Mutational analysis of a minibinder directed at TsaE

The binder covered a largely hydrophobic patch, bordered by acidic side chains, on the tRNA threonylcarbamoyladenosine biosynthesis protein TsaE from Spirochaetaceae. All structures were predicted, and each effect came from comparing modelled interfaces, with nothing measured experimentally.

Target sequence: MKIICKTHDETFNIGLKLGAKVKPGQIITLNGDLGAGKTVLAKGIGQSLEVKEDITSPTYNIICEYSGKIPYYHMDLYRISDYDEFEMLGVDHLLFGEGVTVIEWSERIQEYLPDDIIKIVINVDSDNNRILNIQGVEI

Starting minibinder, 69 residues: MSEEERERYRRIRHKLFLIMRKIVEEIREIIESPNISEEERERYKEIREELREIYKELREEITKKIREN

Co-folded model of the target and the binder:
């Protein structure tokens, strides 16, 4: 499905709707260029899950773990070259735990992810709108 | 080991991940069912945690195997 967001608040609200639909163990892949609104979307998901902590980009830490009504994990695989390196982190068990995982730069391990994931790509158009392409959920 | 054998272990590790994910999902459905007692619910929670620990051990052993000559 394709959704056009003209403001940061609209992108955040899409995150709220996504967070209301996710179940324990849900994997969400979140891709797009720098400044496209990935963190805004991740914050919306987190708020729907009642995360009180400030949600920030995990690029340098690779993974951030948050507490909400269910656990919320935010991964950025920019520094990971392949699935073997991902396995060395020892965090793959979080992907079938009781929480929801958002993965940026998921193409590093895309072929190893299960089929029942939510896939999101955020692009910016020539009018500076955010174009969200969402697969694997109806909101 | 050969690269073919190493790739076979990678596929086994991946299948293990997918199977464990399905099992945990089914256990969650049982735990959330209104048809079981609180004692049964707690027993399934314990089984779930034991399975997670077994998965971690198996994954680590398979990964070690992949990295050996």
């Amino acid at each position: 499905m394709k959704i056009i967001c003209k403001t940061h608040d609209e992108t955040f609200n899409i995150g709220l709707k996504l967070g209301a639909k996710v179940k324990p163990g849900q994997i969400i892949t979140l891709n797009g260029d720098l400044g496209a609104g990935k963190t805004v979307l991740a914050k919306g998901i987190g708020q729907s899950l009642e995360v009180k902590e400030d949600i920030t980009s995990p690029t340098y830490n690779i993974i951030c773990e948050y507490s909400g009504k269910i656990p919320y994990y935010h991964m950025d695989l920019y520094r990971i070259s392949d699935y073997d390196e991902f396995e060395m982190l020892g965090v793959d068990h979080l992907l079938f735990g009781e929480g929801v995982t958002v993965i940026e730069w998921s193409e590093r391990i895309q072929e190893y992810l299960p089929d029942d994931i939510i896939k999101i790509v955020i692009n910016v158009d020539s009018d500076n709108n955010r174009i969200l392409n969402i697969q694997g959920v109806e909101i | 080991m050969s690269e073919e054998e190493r790739e076979r272990y990678r596929r086994i590790r991946h299948k293990l991940f997918l199977i464990m994910r399905k099992i945990v999902e089914e256990i969650r459905e049982i735990i959330e069912s209104p048809n079981i007692s609180e004692e049964e619910r707690e027993r399934y929670k314990e089984i779930r945690e034991e399975l997670r620990e077994i998965y971690k051990e198996l994954r680590e052993e398979i990964t070690k195997k992949i990295r050996e000559n």

Target Leu95, Phe96 and Pro114 formed the patch, and target Asp84, Glu87, Asp92, Glu98 and Asp116 its border. The binder met this surface with positions 10 to 28 of helix 1 and positions 48 to 67 of helix 2. Each candidate was made from, and compared with, the best design so far, termed the parent.

Candidate 1. Arg52Gln with Tyr55Arg left predicted affinity about the same. On helix 2, position 52 exchanged a salt bridge to target Glu98 for contact with target Phe96. Arg55 replaced the tyrosine's hydrogen bond to target Asp92 with a salt bridge, but no longer packed against target Asp92 or His93. Gains and losses may have cancelled, and the parent was retained.

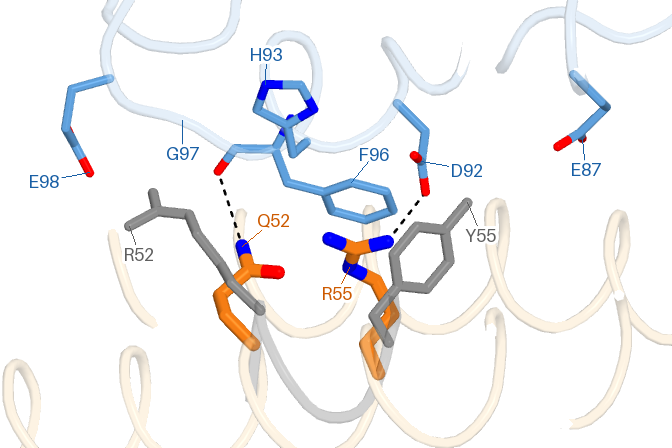
Arg52Gln and Tyr55Arg are shown with old side chains in gray, new ones in orange and target residues, including Asp92, Phe96 and Glu98, in blue. Dashes in these pictures mark polar contacts in a single prediction; the text goes by what most predictions agree on, which may be fewer bonds.

Candidate 2. Phe17Tyr lowered computed binding and was discarded. The helix 1 phenylalanine had rested against target Leu95, Phe96 and Pro114, whereas the tyrosine could not be placed reliably. A hydroxyl may be costly to bury in such nonpolar surroundings.

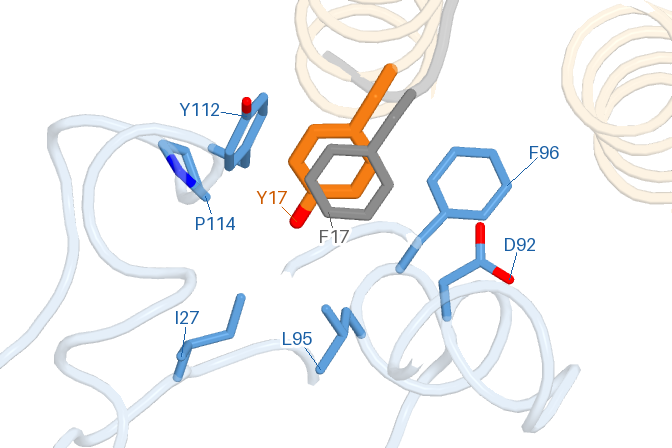
Phe17Tyr is shown beside target Leu95, Phe96 and Pro114.

Candidate 3. Arg59Lys increased predicted affinity and was carried forward. This helix 2 lysine preserved the arginine's salt bridges to target Glu87 and Asp92 and its hydrogen bond to the Glu87 backbone, losing only the packing against Glu87. Either cation suited the acidic pair, and the contacts did not explain the gain.

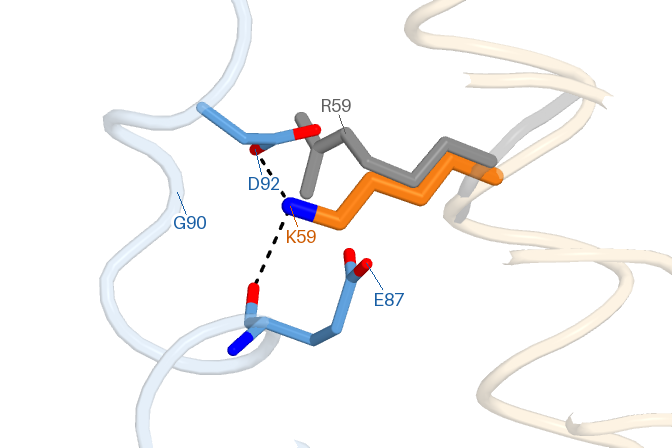
Arg59Lys is shown with target Glu87 and Asp92.

Candidate 4. Val24Tyr with Arg28Trp was disfavored by the calculation. In the parent's helix 1, Val24 touched target Phe96, while Arg28 paired with target Glu98 and hydrogen-bonded to the backbone of target Pro24 and Gly97. Neither aromatic replacement had a dependable modelled position. Added bulk or the removal of the arginine's polar contacts could have been responsible.

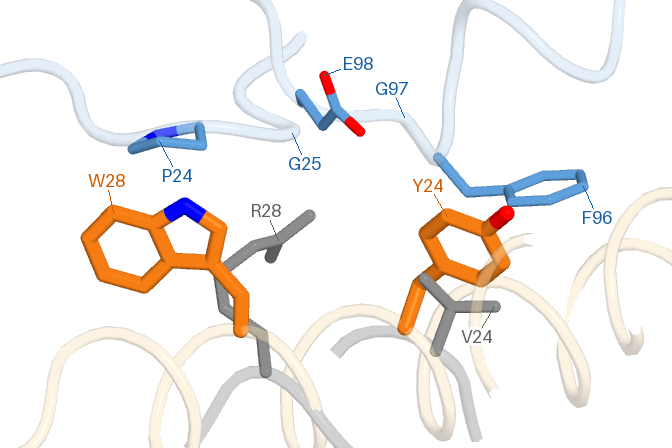
Val24Tyr and Arg28Trp appear near target Pro24, Phe96 and Glu98.

Candidate 5. With Leu18Ile and Ile66Arg, computed binding fell sharply. Leu18 on helix 1 had lain against target Pro114, and Ile66 on helix 2 had made no consistent target contact. The placement of both new residues was uncertain, leaving the loss unexplained.

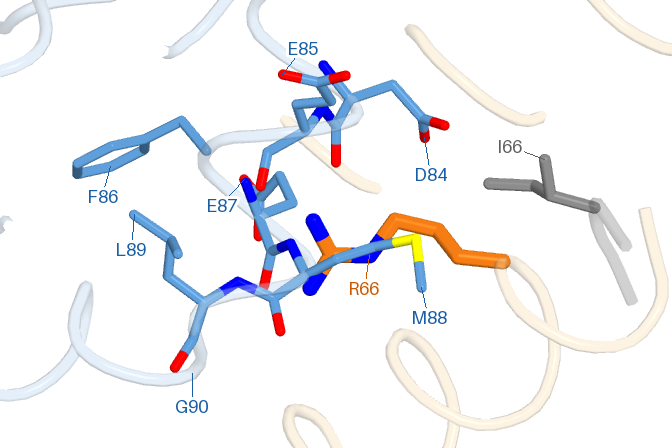
Ile66Arg, overlaid on the parent's pose, is shown near target Asp84, Glu87 and Met88.

Candidate 6. Arg21Trp with Glu25Lys made the modelled interaction much stronger, and both helix 1 mutations were kept. Arg21 had formed a salt bridge with target Asp116 and hydrogen bonds to the backbone of target Gly25 and Leu95. Trp21 gave these up, lying against target Ile27, Pro114, Asp116 and Ile117 and hydrogen-bonding to Asp116. Lys25 turned a like-charge approach to that aspartate into a salt bridge, and binder Arg13 gained a bridge to target Glu87. The lysine plausibly took over charge pairing while the indole supplied a broad packing surface, although neither was tested alone.

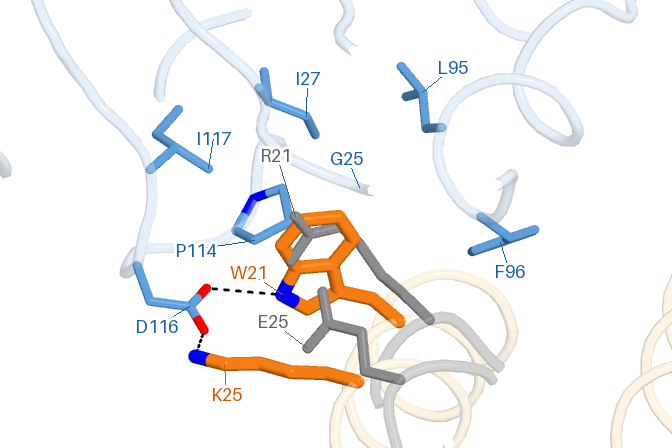
Arg21Trp and Glu25Lys are shown with target Ile27, Pro114, Asp116 and Ile117.

Candidate 7. Met20Gln with Thr63Gln was favored by the calculation and became the parent. Gln20 on helix 1 touched target Phe96, as methionine had, while position 63 on helix 2 shifted a marginal contact from target Met88 to Glu87. Binder Trp21 now reached target Phe96, and binder Arg13 lost its bridge to target Glu87. The added aromatic packing may have helped, but the mutated residues' own contacts offered little explanation.

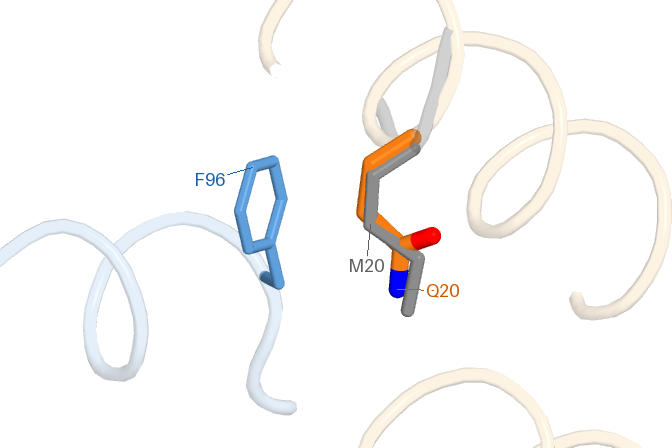
Met20Gln is shown beside target Phe96.

Candidate 8. His14Gln and Arg52Phe together raised computed binding and were adopted. On helix 1, Gln14 preserved the packing and backbone hydrogen bond with target Tyr112 but lost contact with target Tyr83, which binder Arg13 picked up. Position 52 surrendered a salt bridge to target Glu98 and a hydrogen bond to the target Phe96 backbone, and its new ring lay against target His93 and Phe96. Covering these rings may have been worth more than an ion pair competing with water.

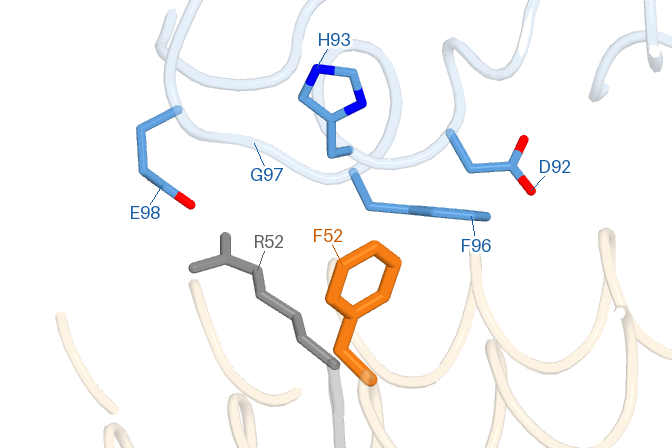
Arg52Phe appears with target His93, Phe96 and Glu98.

Candidate 9. Phe17Val with Ile19Ser produced no appreciable change in predicted affinity, so the parent stood. Val17 touched target Tyr83 and Tyr112 in place of Leu95, Phe96 and Pro114, and binder Gln14 moved its hydrogen bond from the backbone of target Tyr112 to that of Glu111. Position 19 on helix 1 had no persistent target contact in either form.

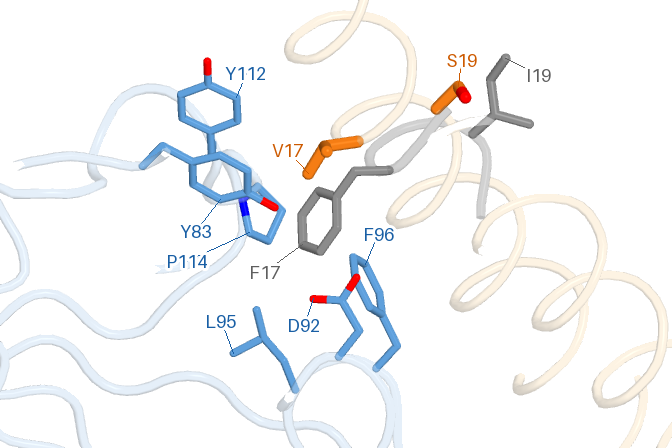
Phe17Val and Ile19Ser are shown with target Tyr83, Phe96 and Tyr112.

Candidate 10. Phe17Val alone left computed binding essentially level and was not adopted. The valine again met target Tyr83 and Tyr112, suggesting that this alternative packing compensated for the missing ring. Comparison with candidate 9 implied that Ile19Ser had mattered little.

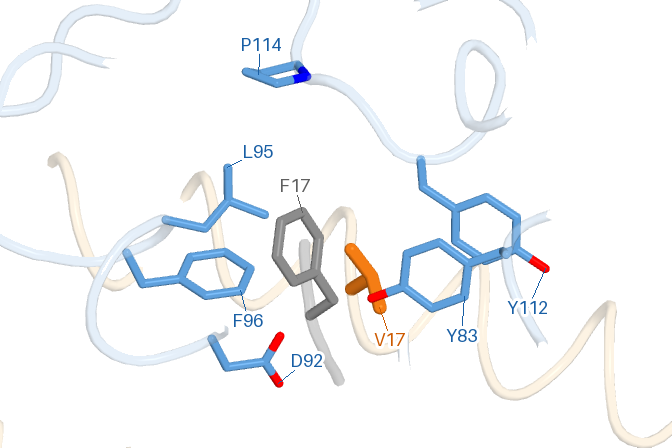
Phe17Val is shown among target Tyr83, Leu95, Phe96 and Tyr112.

Candidate 11. Arg13Tyr with Leu18Ile greatly decreased predicted affinity. Tyr13 on helix 1 still touched target Tyr83 but lacked the arginine's salt bridge to target Asp84 and its packing against Glu87. Ile18 maintained contact with target Pro114. The lost charge was a plausible cause, but Leu18Ile was also present in candidate 5, and its β-branched side chain may suit the helix less well.

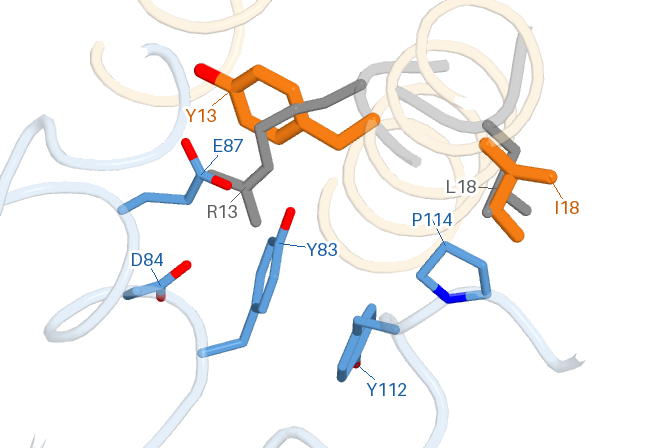
Arg13Tyr and Leu18Ile appear with target Tyr83, Asp84, Glu87 and Pro114.

Candidate 12. Phe52Arg with Glu61Ala made the modelled interaction much weaker. Arg52 recovered its polar contacts with target Glu98 and the Phe96 backbone at the expense of packing against target His93 and Phe96. Position 61 on helix 2 had no stable target contact before or after. This pointed to the value of the Phe52 ring, although an indirect effect of Glu61Ala could not be excluded.

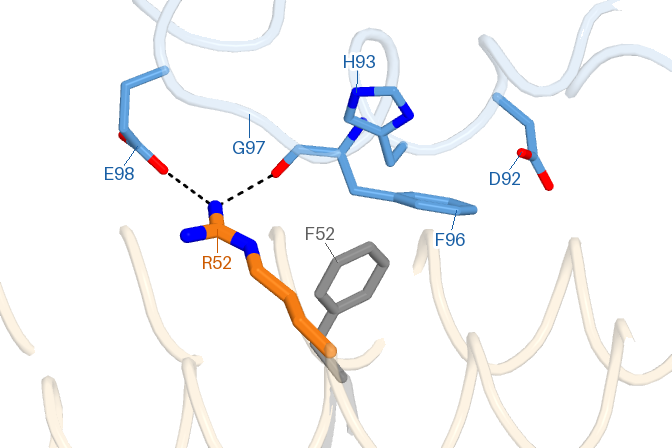
Phe52Arg is shown near target His93, Phe96 and Glu98.

Candidate 13. Arg13Lys with Lys25Met was strongly disfavored by the calculation. Lys13 paired with target Glu87 instead of Asp84 and lost contact with target Tyr83. Met25 only grazed target Gly25 and could not replace the salt bridge to target Asp116. Either disruption could have contributed to the decline.

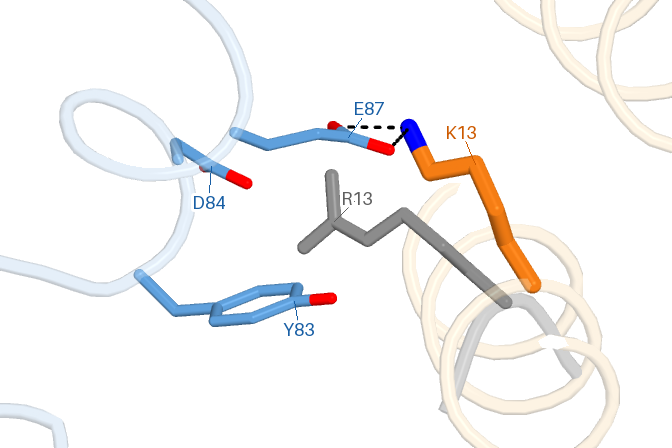
Arg13Lys is shown with target Tyr83, Asp84 and Glu87.

Candidate 14. With Arg13Asn and Gln14Tyr, computed binding went down steeply. The short, neutral Asn13 hydrogen-bonded to target Glu87 but lost the bridge to Asp84. Tyr14 stayed against target Tyr112, with its hydrogen bond redirected to the target Glu111 backbone. As in candidates 11 and 13, loss of the Asp84 pairing was a likely contributor, though each case involved a second mutation.

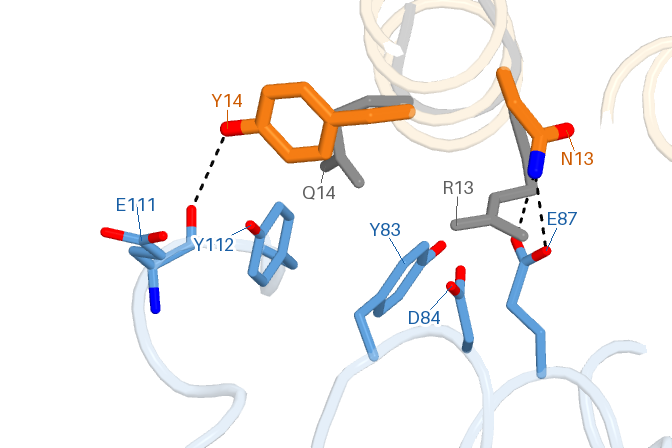
Arg13Asn and Gln14Tyr appear beside target Asp84, Glu87, Glu111 and Tyr112.

Candidate 15. Arg48His with Phe52Val decreased predicted affinity. On helix 2, His48 replaced a salt bridge to target Glu98 with hydrogen bonds to that residue and the target Phe96 backbone. Binder Arg28 also lost its bridge to Glu98, and Val52 reached target Phe96 but not His93. Reduced charge pairing and a smaller packing surface may both have counted.

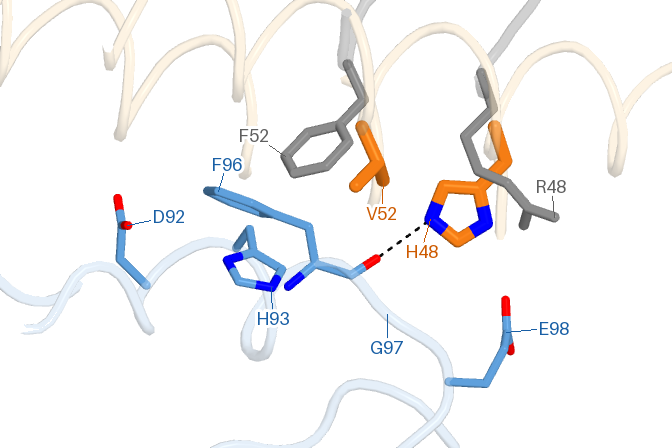
Arg48His and Phe52Val are shown with target His93, Phe96 and Glu98.

Candidate 16. Phe52Gln with Tyr55Glu weakened the modelled interaction substantially. Gln52 scarcely reached target Phe96, and Glu55 kept neither the tyrosine's hydrogen bond to target Asp92 nor its packing against Asp92 and Phe96. Removing both rings probably uncovered part of the patch, and the new carboxylate may have been repelled by target Asp92.

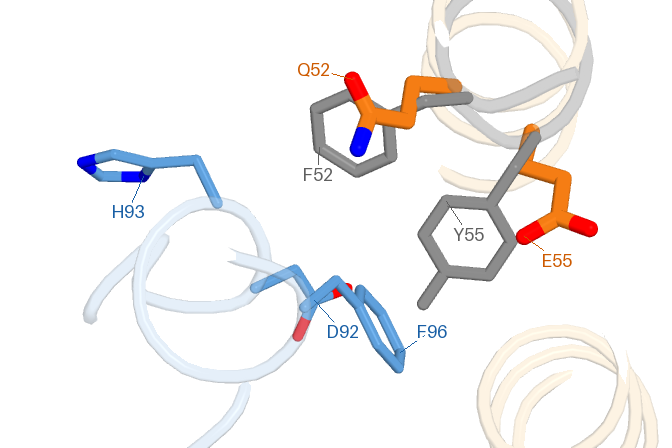
Phe52Gln and Tyr55Glu are shown near target Asp92, His93 and Phe96.

Candidate 17. Arg10Leu with Gln20Leu caused a large drop in computed binding. Arg10 on helix 1 had formed a salt bridge with target Asp84, whereas Leu10 made no lasting target contact. Leu20 touched target Phe96, as glutamine had. The lost bridge seemed the likelier cause, although the mutations were not separated.

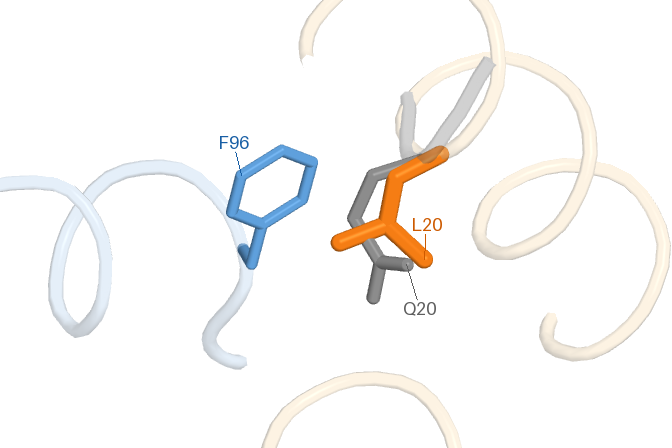
Gln20Leu appears beside target Phe96.

Candidate 8 was the best design overall, with a confidently modelled interface and far higher predicted affinity than the starting binder. It carried His14Gln, Met20Gln, Arg21Trp, Glu25Lys, Arg52Phe, Arg59Lys and Thr63Gln.

Final sequence: MSEEERERYRRIRQKLFLIQWKIVKEIREIIESPNISEEERERYKEIREELFEIYKELKEEIQKKIREN

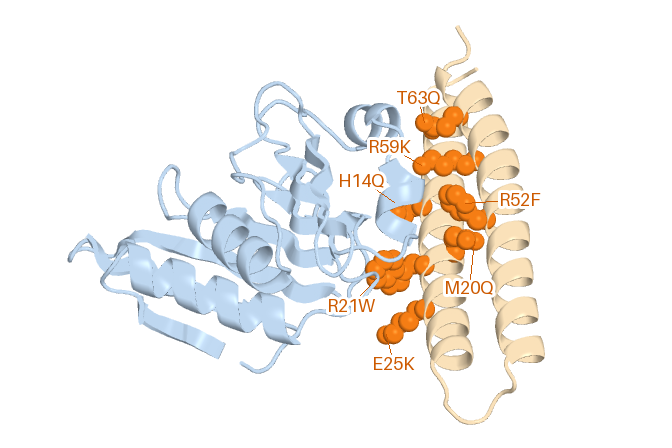
The final complex is shown with the target in pale blue, the binder in pale orange and side chains that differ from the start as orange spheres.

Overall, the predictions favored aromatic binder side chains over the hydrophobic patch: Trp21 against target Ile27, Phe96 and Pro114, Phe52 against target His93 and Phe96, and Tyr55 against target Asp92 and Phe96. Binder position 17 accepted nonpolar phenylalanine or valine, and glutamine was accommodated at 14 and 20. Around the patch, the favored designs matched acids with cations: Arg10 and Arg13 for target Asp84, Lys25 for target Asp116, Arg28 and Arg48 for target Glu98, and lysine in preference to arginine at 59 for target Glu87 and Asp92. Because most mutations came in pairs, individual contributions remained largely inferred. The calculations argued against tyrosine at binder position 17, isoleucine at 18, bulky aromatics together at 24 and 28, acidic residues at 25 or 55, removal of the ring at 52, and replacement of the cations that the final design set against the acidic border.